# Fitting an antibody Fv to a Brevundimonas DUF3606 protein

The site on this DUF3606 domain-containing protein from Brevundimonas poses a mixed chemical problem. Its helices and loops place aromatic rings among glutamines and charges of both signs, so a binder must cover nonpolar surface without leaving buried polar groups unpartnered.

Target sequence: MNQALWVHTADRIMKRDWCIGTADAGVSPEQLERAWRDGETPEAFVTWFAQKYDLIRFDPNPYRPSKA

Starting Fv: VH: QVQLVESGGGVVRPGRSLRLSCAASGFTISSLGMNWVRQAPGKGLEWVAYIADIPSVKYYRDSVKGRFTISRDDSKNTLYLQMNSLRTEDTAVYYCARFPSLPKFSNREDLLTAVWGLGTTVTVSS VL: DIVMTQSPLSLSVTPGEPASISCRSSQSLQDGLGINLLDWYLQKPGHSPQLLIYLASNRASGVPDRFSGSGSGTEYTLKISRVEAEDVGVYYCMQSRMPRVTFGQGTKLEIK

Here is the predicted structure of the unmutated complex.
Amino acid sequence: MNQALWVHTADRIMKRDWCIGTADAGVSPEQLERAWRDGETPEAFVTWFAQKYDLIRFDPNPYRPSKA
Amino acid sequence: QVQLVESGGGVVRPGRSLRLSCAASGFTISSLGMNWVRQAPGKGLEWVAYIADIPSVKYYRDSVKGRFTISRDDSKNTLYLQMNSLRTEDTAVYYCARFPSLPKFSNREDLLTAVWGLGTTVTVSS
Amino acid sequence: DIVMTQSPLSLSVTPGEPASISCRSSQSLQDGLGINLLDWYLQKPGHSPQLLIYLASNRASGVPDRFSGSGSGTEYTLKISRVEAEDVGVYYCMQSRMPRVTFGQGTKLEIK
Repeated sequence: MNQALWVHTADRIMKRDWCIGTADAGVSPEQLERAWRDGETPEAFVTWFAQKYDLIRFDPNPYRPSKA
Repeated sequence: QVQLVESGGGVVRPGRSLRLSCAASGFTISSLGMNWVRQAPGKGLEWVAYIADIPSVKYYRDSVKGRFTISRDDSKNTLYLQMNSLRTEDTAVYYCARFPSLPKFSNREDLLTAVWGLGTTVTVSS
Repeated sequence: DIVMTQSPLSLSVTPGEPASISCRSSQSLQDGLGINLLDWYLQKPGHSPQLLIYLASNRASGVPDRFSGSGSGTEYTLKISRVEAEDVGVYYCMQSRMPRVTFGQGTKLEIK
């Protein structure tokens, strides 16, 4: 996957799952480039980032019963 | 009263397998990323693996990739490390750990802390 | 991976005297909002690591104020204003700027 497509995909996933783009969340261009060079998937990287920064995952059905 | 307790360490020959467990108490791991860190005798700390709250998202240090599998069972509040094809250089104390998070979009100050387990010893010798 | 280099690797200090430990990273640990993702740990003999400083300069709960952290980007310093006997152990810097976390080699602090 080329770098431009990778970065676009990371941004799309972050917007989809956390309702915020990579830039607004504080992901730097250097960090995205490093993750791409290291062979990470866009999904794995943004999931790790969201955990590190305690971002709240979008829940499309907020009325689901909570897990006990 | 926040605690992590590792178990499953032992003495094994090269090429064998061990499964480590890490039981959490005083907090739940279900929304947290978790790590394994090891320390060879007389050596420094070495990160081994990470698993996100979404269990399919995992990272490994290169020297264990393909041999070790990190996993979690959130219903048991427990983290695991399956270690296959063990080598002598895998000899270490293994810790599970939660590293500080940066809650810049929430008020979860409890995440600005770290939790380390007590460690479990793995010895791989021929 | 981001390489973390500590100096010195060993430090022998007279009680009551200051100590300084430096940590250098192979790339910037500063995020897009200016926050430095560098933590300091102390591992006392026979114990698990304990957090001293998070995000370069913030003392963890219960850590005495004689410990301070500073630095940004690629260079970080841990200072102990007056070393006490209980400060003996190995000090590690750790980066979490990228998913593959790395530690410095450790700095062993001993009492002279």

All structures and effects on binding described here are computed, and none has been measured. HC and LC mark the antibody's heavy and light chains, and unprefixed residues belong to the target. Numbering is sequential along each chain. Each mutant is built on and compared with the incumbent, the best design so far.

## 1. HC Lys104Gln

HC Lys104Gln is predicted to be harmless but brings no gain, so the starting design remains the incumbent. In CDR-H3, the lysine rests against Tyr53. Glutamine keeps that contact and adds Leu55, suggesting that the positive charge is dispensable.

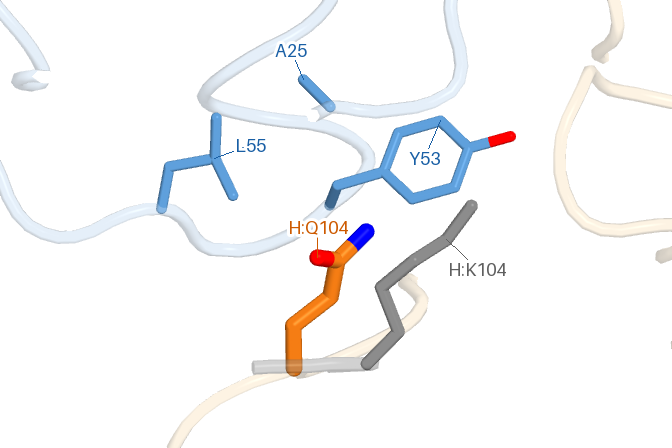
HC Lys104Gln, with the old side chain gray, the new one orange, and target Ala25, Tyr53 and Leu55 blue. In every panel, a dashed line is a polar contact in that particular model; a bond that most other predictions lack is treated as absent in the text.

## 2. HC Tyr59Met/Lys104Asp

With HC Tyr59Met/Lys104Asp, predicted affinity is about the same, and neither mutation is kept. In CDR-H2, methionine still lies against Glu40 and Ala44, but lacks the tyrosine's Trp48 contact and its hydrogen bonds to Glu40 and the backbone of Ala44 and Phe45. The aspartate only grazes Tyr53. Gains elsewhere, including a salt bridge from HC Asp53 to Arg57, may compensate.

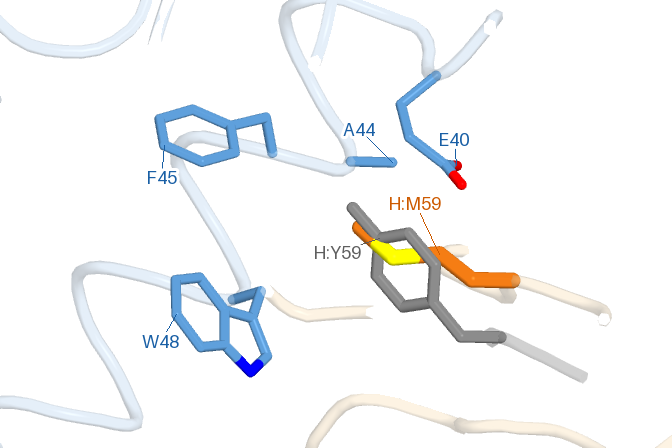
HC Tyr59Met beside target Glu40, Ala44, Phe45 and Trp48.

## 3. LC Ser96Gly

LC Ser96Gly is predicted to be neutral, and the incumbent stands. Removing this CDR-L3 hydroxyl removes a hydrogen bond to Lys52, and nearby packing thins. Perhaps the bond is worth little more than the bonds to water that replace it.

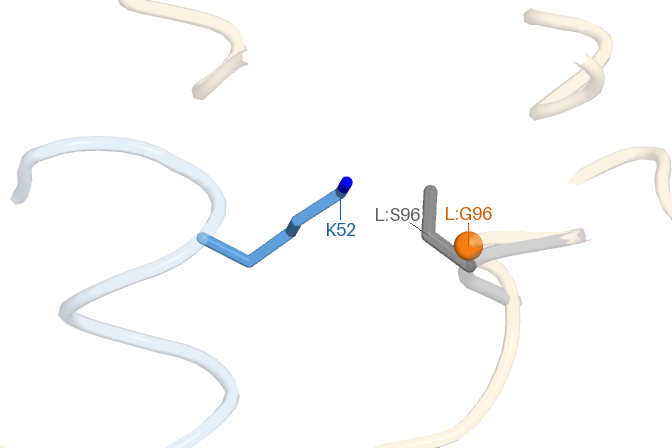
LC Ser96Gly beside target Lys52.

## 4. HC Tyr50Lys/Arg108Lys

Predicted affinity is far lower for HC Tyr50Lys/Arg108Lys, which is discarded. In the incumbent, the CDR-H2 tyrosine sits against Trp48, while the CDR-H3 arginine only brushes Asp54. The mutant cannot be placed reliably, so its contacts are unknown. Burying a charge beside the indole is a plausible cost, but the two mutations are not separated.

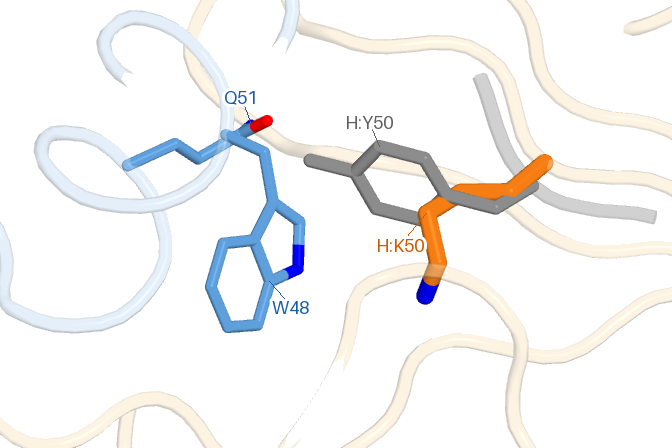
HC Tyr50Lys with target Trp48 and Gln51.

## 5. HC Pro100Gln

HC Pro100Gln leaves predicted affinity essentially unchanged, so proline stays. This CDR-H3 position hydrogen-bonds to Lys52 through its backbone, and glutamine preserves the bond, which may explain the tolerance.

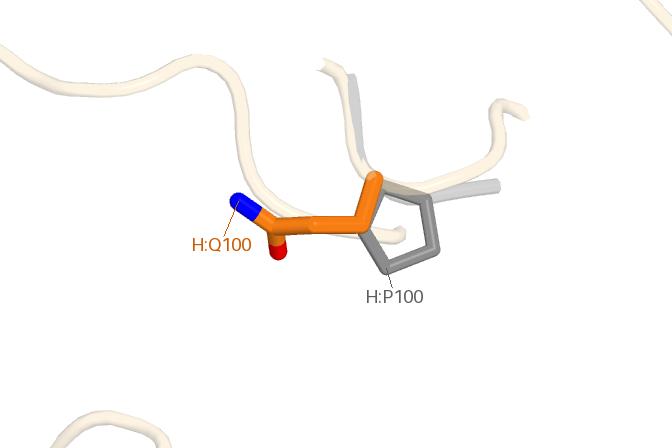
HC Pro100Gln, with no target residue near enough to draw.

## 6. HC Ser101Gln

HC Ser101Gln is predicted to be harmless, without earning a place in the incumbent. Serine, in CDR-H3, hardly reaches Gln51 and Lys52. The longer glutamine bonds to the Gln51 backbone and leans on Lys52, but ordering a flexible polar side chain may cost as much as these contacts return.

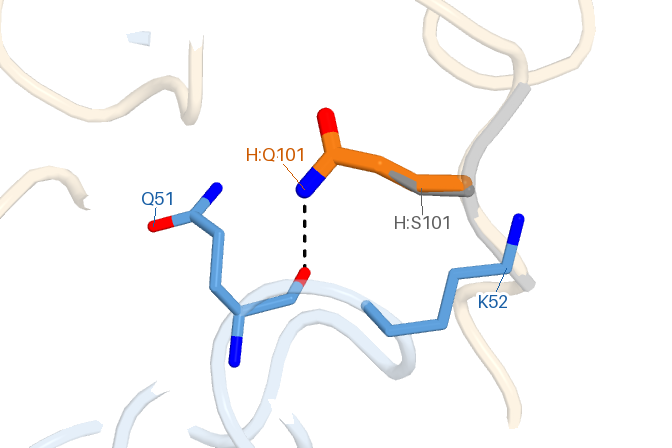
HC Ser101Gln beside target Gln51 and Lys52.

## 7. HC Pro100Ala/LC Asp31Glu

For HC Pro100Ala/LC Asp31Glu, predicted affinity hardly moves, and the pair is set aside. The heavy-chain backbone bond to Lys52 disappears, as does the bond from the CDR-L1 aspartate to Tyr53. HC Asp53 gains a backbone hydrogen bond with Gln51 and a salt bridge to Arg57, possibly balancing the losses.

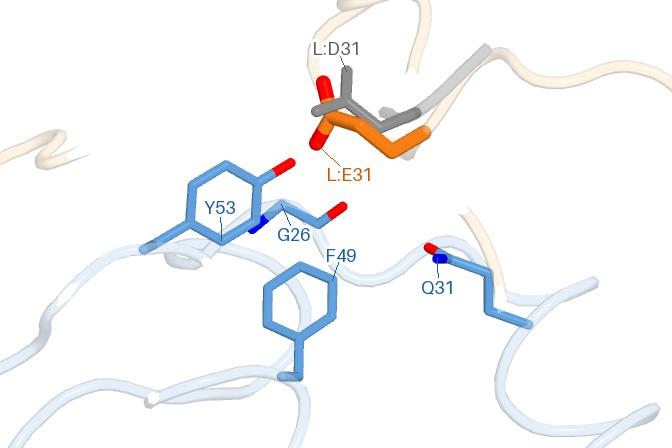
LC Asp31Glu among target Gly26, Gln31, Phe49 and Tyr53.

## 8. HC Tyr50Asn

HC Tyr50Asn is predicted to be harmful and is rejected. Asparagine scarcely reaches Trp48, against which the tyrosine lies, and the backbone of HC Ser31 loses its bond to Gln51. A small polar amide is probably a poor neighbour for the indole.

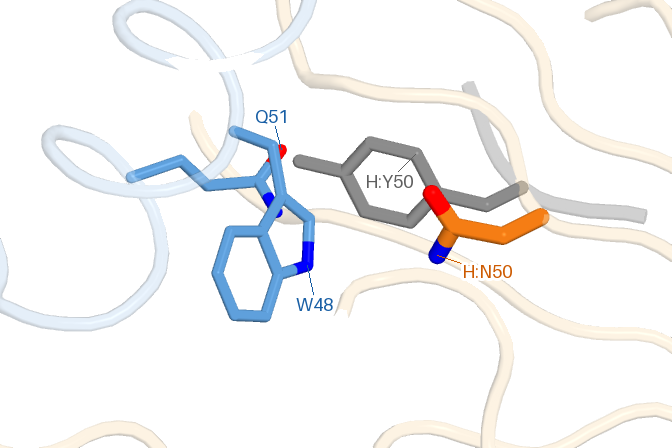
HC Tyr50Asn beside target Trp48 and Gln51.

## 9. HC Lys104Arg

Predicted affinity stays level with HC Lys104Arg, and lysine is retained. Arginine keeps the Tyr53 contact, packs against Ala25 and hydrogen-bonds to the backbone of Asp24 and Ala25. These additions bring no evident benefit, consistent with a position that cares little about its side chain.

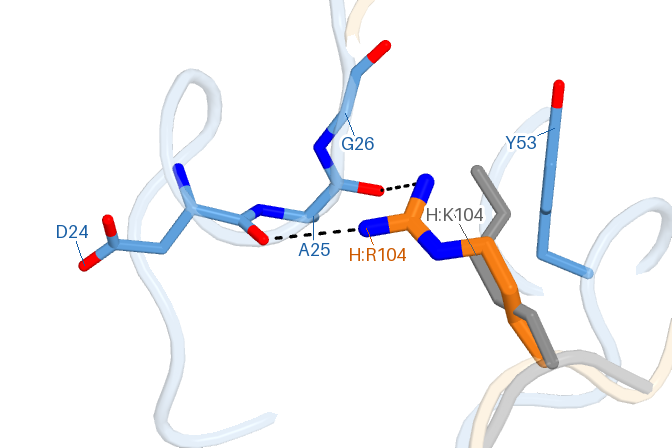
HC Lys104Arg with target Asp24, Ala25, Gly26 and Tyr53.

## 10. HC Asp53Asn

HC Asp53Asn is predicted to be neutral and is not carried forward. The CDR-H2 aspartate both packs against and hydrogen-bonds to Gln51, whereas asparagine makes only glancing contact. That side-chain interaction appears expendable.

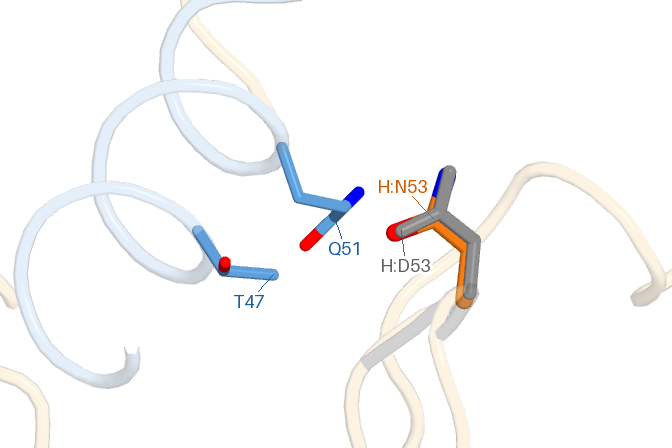
HC Asp53Asn beside target Thr47 and Gln51.

## 11. HC Leu102Val

With HC Leu102Val, predicted affinity is far higher, and the mutant becomes the incumbent. Valine preserves leucine's main-chain hydrogen bond to the Lys52 backbone and its contact with Tyr53, while adding packing against Lys52. LC Leu37 also closes in on both target residues, although HC Lys104 leaves Tyr53.

Valine is shorter than leucine, and its β-branch favors an extended backbone. It may steady this stretch of CDR-H3 and let the two chains seat more snugly, though the modest contact changes do not fully explain so large an effect.

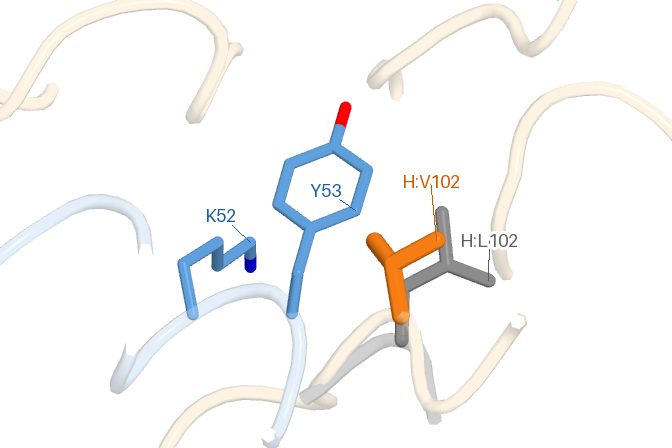
HC Leu102Val beside target Lys52 and Tyr53.

## 12. HC Tyr50Ile/LC Met98His

HC Tyr50Ile/LC Met98His is predicted to be helpful, and both mutations enter the incumbent. Isoleucine gives up the tyrosine's packing and only skims Trp48 and Gln51. In CDR-L3, methionine spans Gln31, Arg34 and Ala35, whereas histidine rests on Arg34 alone.

The contacts thin out, so they do not explain the gain, and neither mutation can take sole credit. Still, isoleucine is accommodated in this pair at a position where asparagine fares poorly, suggesting that nonpolar character matters more there than an aromatic ring.

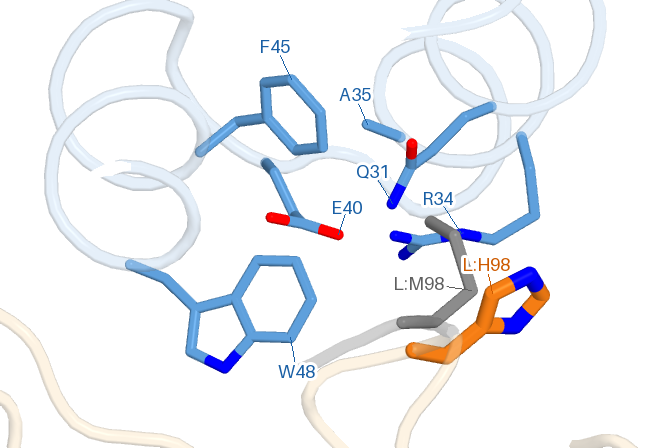
LC Met98His among target Gln31, Arg34, Ala35, Glu40, Phe45 and Trp48.

## 13. LC Arg97Trp

Predicted affinity is higher with LC Arg97Trp, which is carried forward. The CDR-L3 arginine hydrogen-bonds to Ser28 and Gln31 and packs against the latter. Tryptophan gives up those bonds to lie across Glu30, Gln31 and Arg34. Alongside it, LC His98 gains a hydrogen bond to Asp38 and LC Pro99 meets Arg34, while LC Asp31 settles against Tyr53.

A broad indole probably suits the aliphatic stems of these helical side chains. Removing a positive charge near Arg34 may also help.

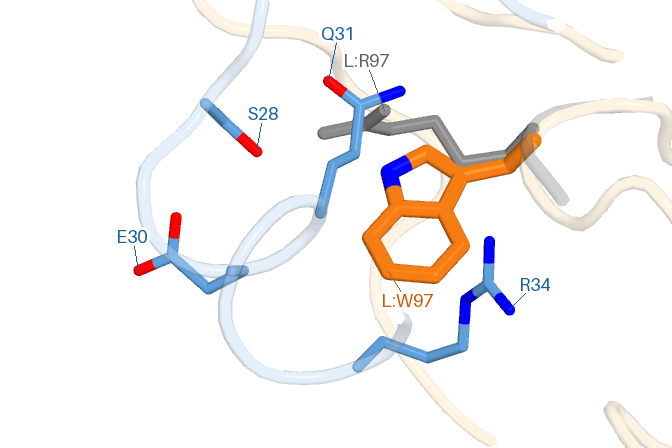
LC Arg97Trp beside target Ser28, Glu30, Gln31 and Arg34.

## 14. HC Ser101Ile

HC Ser101Ile makes no appreciable difference to predicted affinity, so serine stays. Where serine hovers near Gln51 and Lys52, isoleucine reaches Asp54. HC Leu111 loses its own contact with Asp54, so one contact may simply replace another.

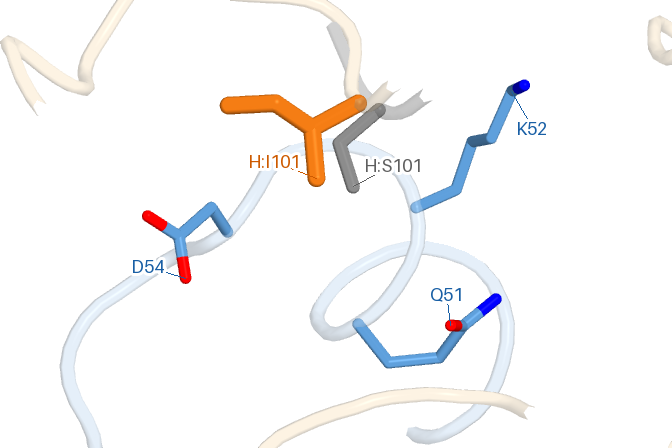
HC Ser101Ile with target Gln51, Lys52 and Asp54.

## 15. LC Gln30Thr/Asp31Arg

LC Gln30Thr/Asp31Arg is predicted to be severely harmful, and the incumbent holds. In CDR-L1, the glutamine lightly brushes Ser28, while the aspartate packs against and hydrogen-bonds to Tyr53. No trustworthy bound arrangement emerges for the mutant. The glutamate in mutant 7 loses the same bond without a net penalty, so arginine's bulk or reversed charge is a likelier cause, though threonine may contribute.

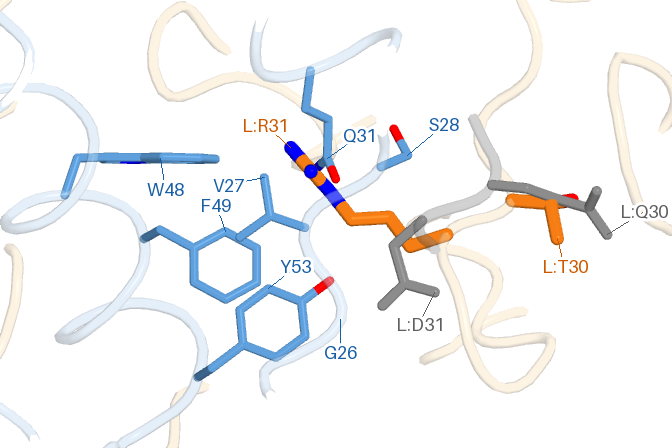
LC Gln30Thr/Asp31Arg laid onto the incumbent's pose, with target Gly26, Val27, Ser28, Gln31, Trp48, Phe49 and Tyr53.

## 16. HC Leu111Ile

HC Leu111Ile is predicted to be harmless but is not adopted. Both isomers pack against Asp54 from CDR-H3, and moving the branch point seems to matter little.

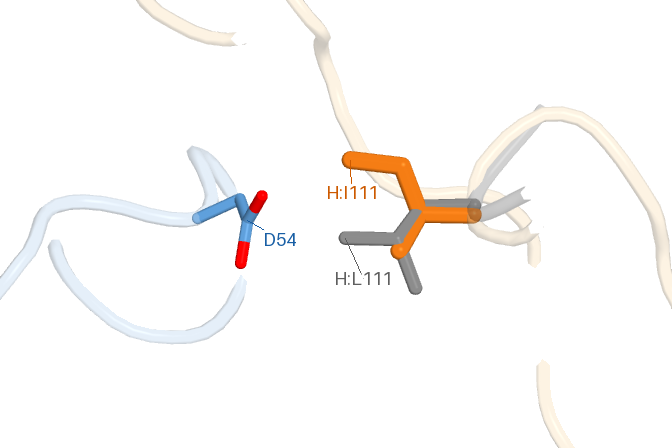
HC Leu111Ile beside target Asp54.

## 17. LC Leu33Phe/Leu37Tyr

For LC Leu33Phe/Leu37Tyr, predicted affinity is far lower, and both CDR-L1 leucines stay. Phenylalanine extends the Gly26 contact to Asp24 and Ala25. Tyrosine turns marginal contacts with Lys52 and Tyr53 into packing and hydrogen-bonds to Tyr53, while LC Asp31 loses its packing there. The richer contacts do not explain the drop. Crowding by either ring, or both, is one possibility.

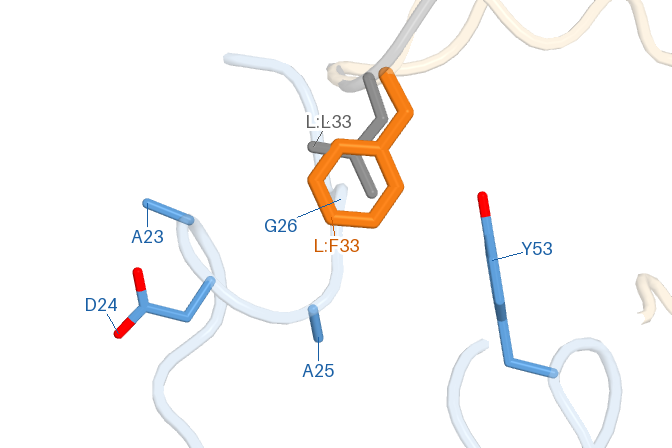
LC Leu33Phe with target Ala23, Asp24, Ala25, Gly26 and Tyr53.

## What this target wants

The best design is mutant 13, carrying HC Tyr50Ile/Leu102Val and LC Arg97Trp/Met98His. Its predicted affinity is far higher than that of the start, and its interface is modelled with confidence.

Final Fv: VH: QVQLVESGGGVVRPGRSLRLSCAASGFTISSLGMNWVRQAPGKGLEWVAIIADIPSVKYYRDSVKGRFTISRDDSKNTLYLQMNSLRTEDTAVYYCARFPSVPKFSNREDLLTAVWGLGTTVTVSS VL: DIVMTQSPLSLSVTPGEPASISCRSSQSLQDGLGINLLDWYLQKPGHSPQLLIYLASNRASGVPDRFSGSGSGTEYTLKISRVEAEDVGVYYCMQSWHPRVTFGQGTKLEIK

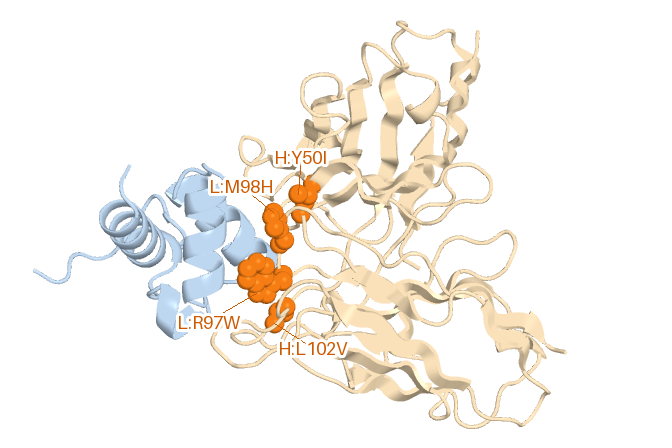
The final complex, with the target pale blue, the binder pale orange and side chains that differ from the start as orange spheres.

In this model, CDR-H3 holds the stretch from Lys52 to Leu55. HC Pro100 and HC Val102 make backbone bonds to Lys52, HC Ser106 and HC Arg108 partner Asp54, and HC Phe105 covers Ile20, Ala25 and Leu55. In CDR-H2, HC Ile54 and HC Val57 meet Thr47, and HC Tyr59 contacts Glu40 and Trp48. CDR-L1 engages Gly26 and Tyr53, while CDR-L3 lies along the helix bearing Arg34.

The predictions most clearly favor a compact, β-branched side chain at HC 102 and a broad aromatic at LC 97. They also favor a nonpolar residue at HC 50 with histidine at LC 98, although that gain is seen only as a pair. HC 100, HC 101 and HC 104 tolerate varied side chains, and extra hydrogen bonds from the latter two bring no predicted benefit.

The predictions argue against a small polar residue, and perhaps a charged one, at HC 50 beside Trp48. In CDR-L1, where the evidence comes from double mutants, they favor keeping LC Gln30 with an acid at LC 31, and avoiding aromatic rings at LC 33 and LC 37 together.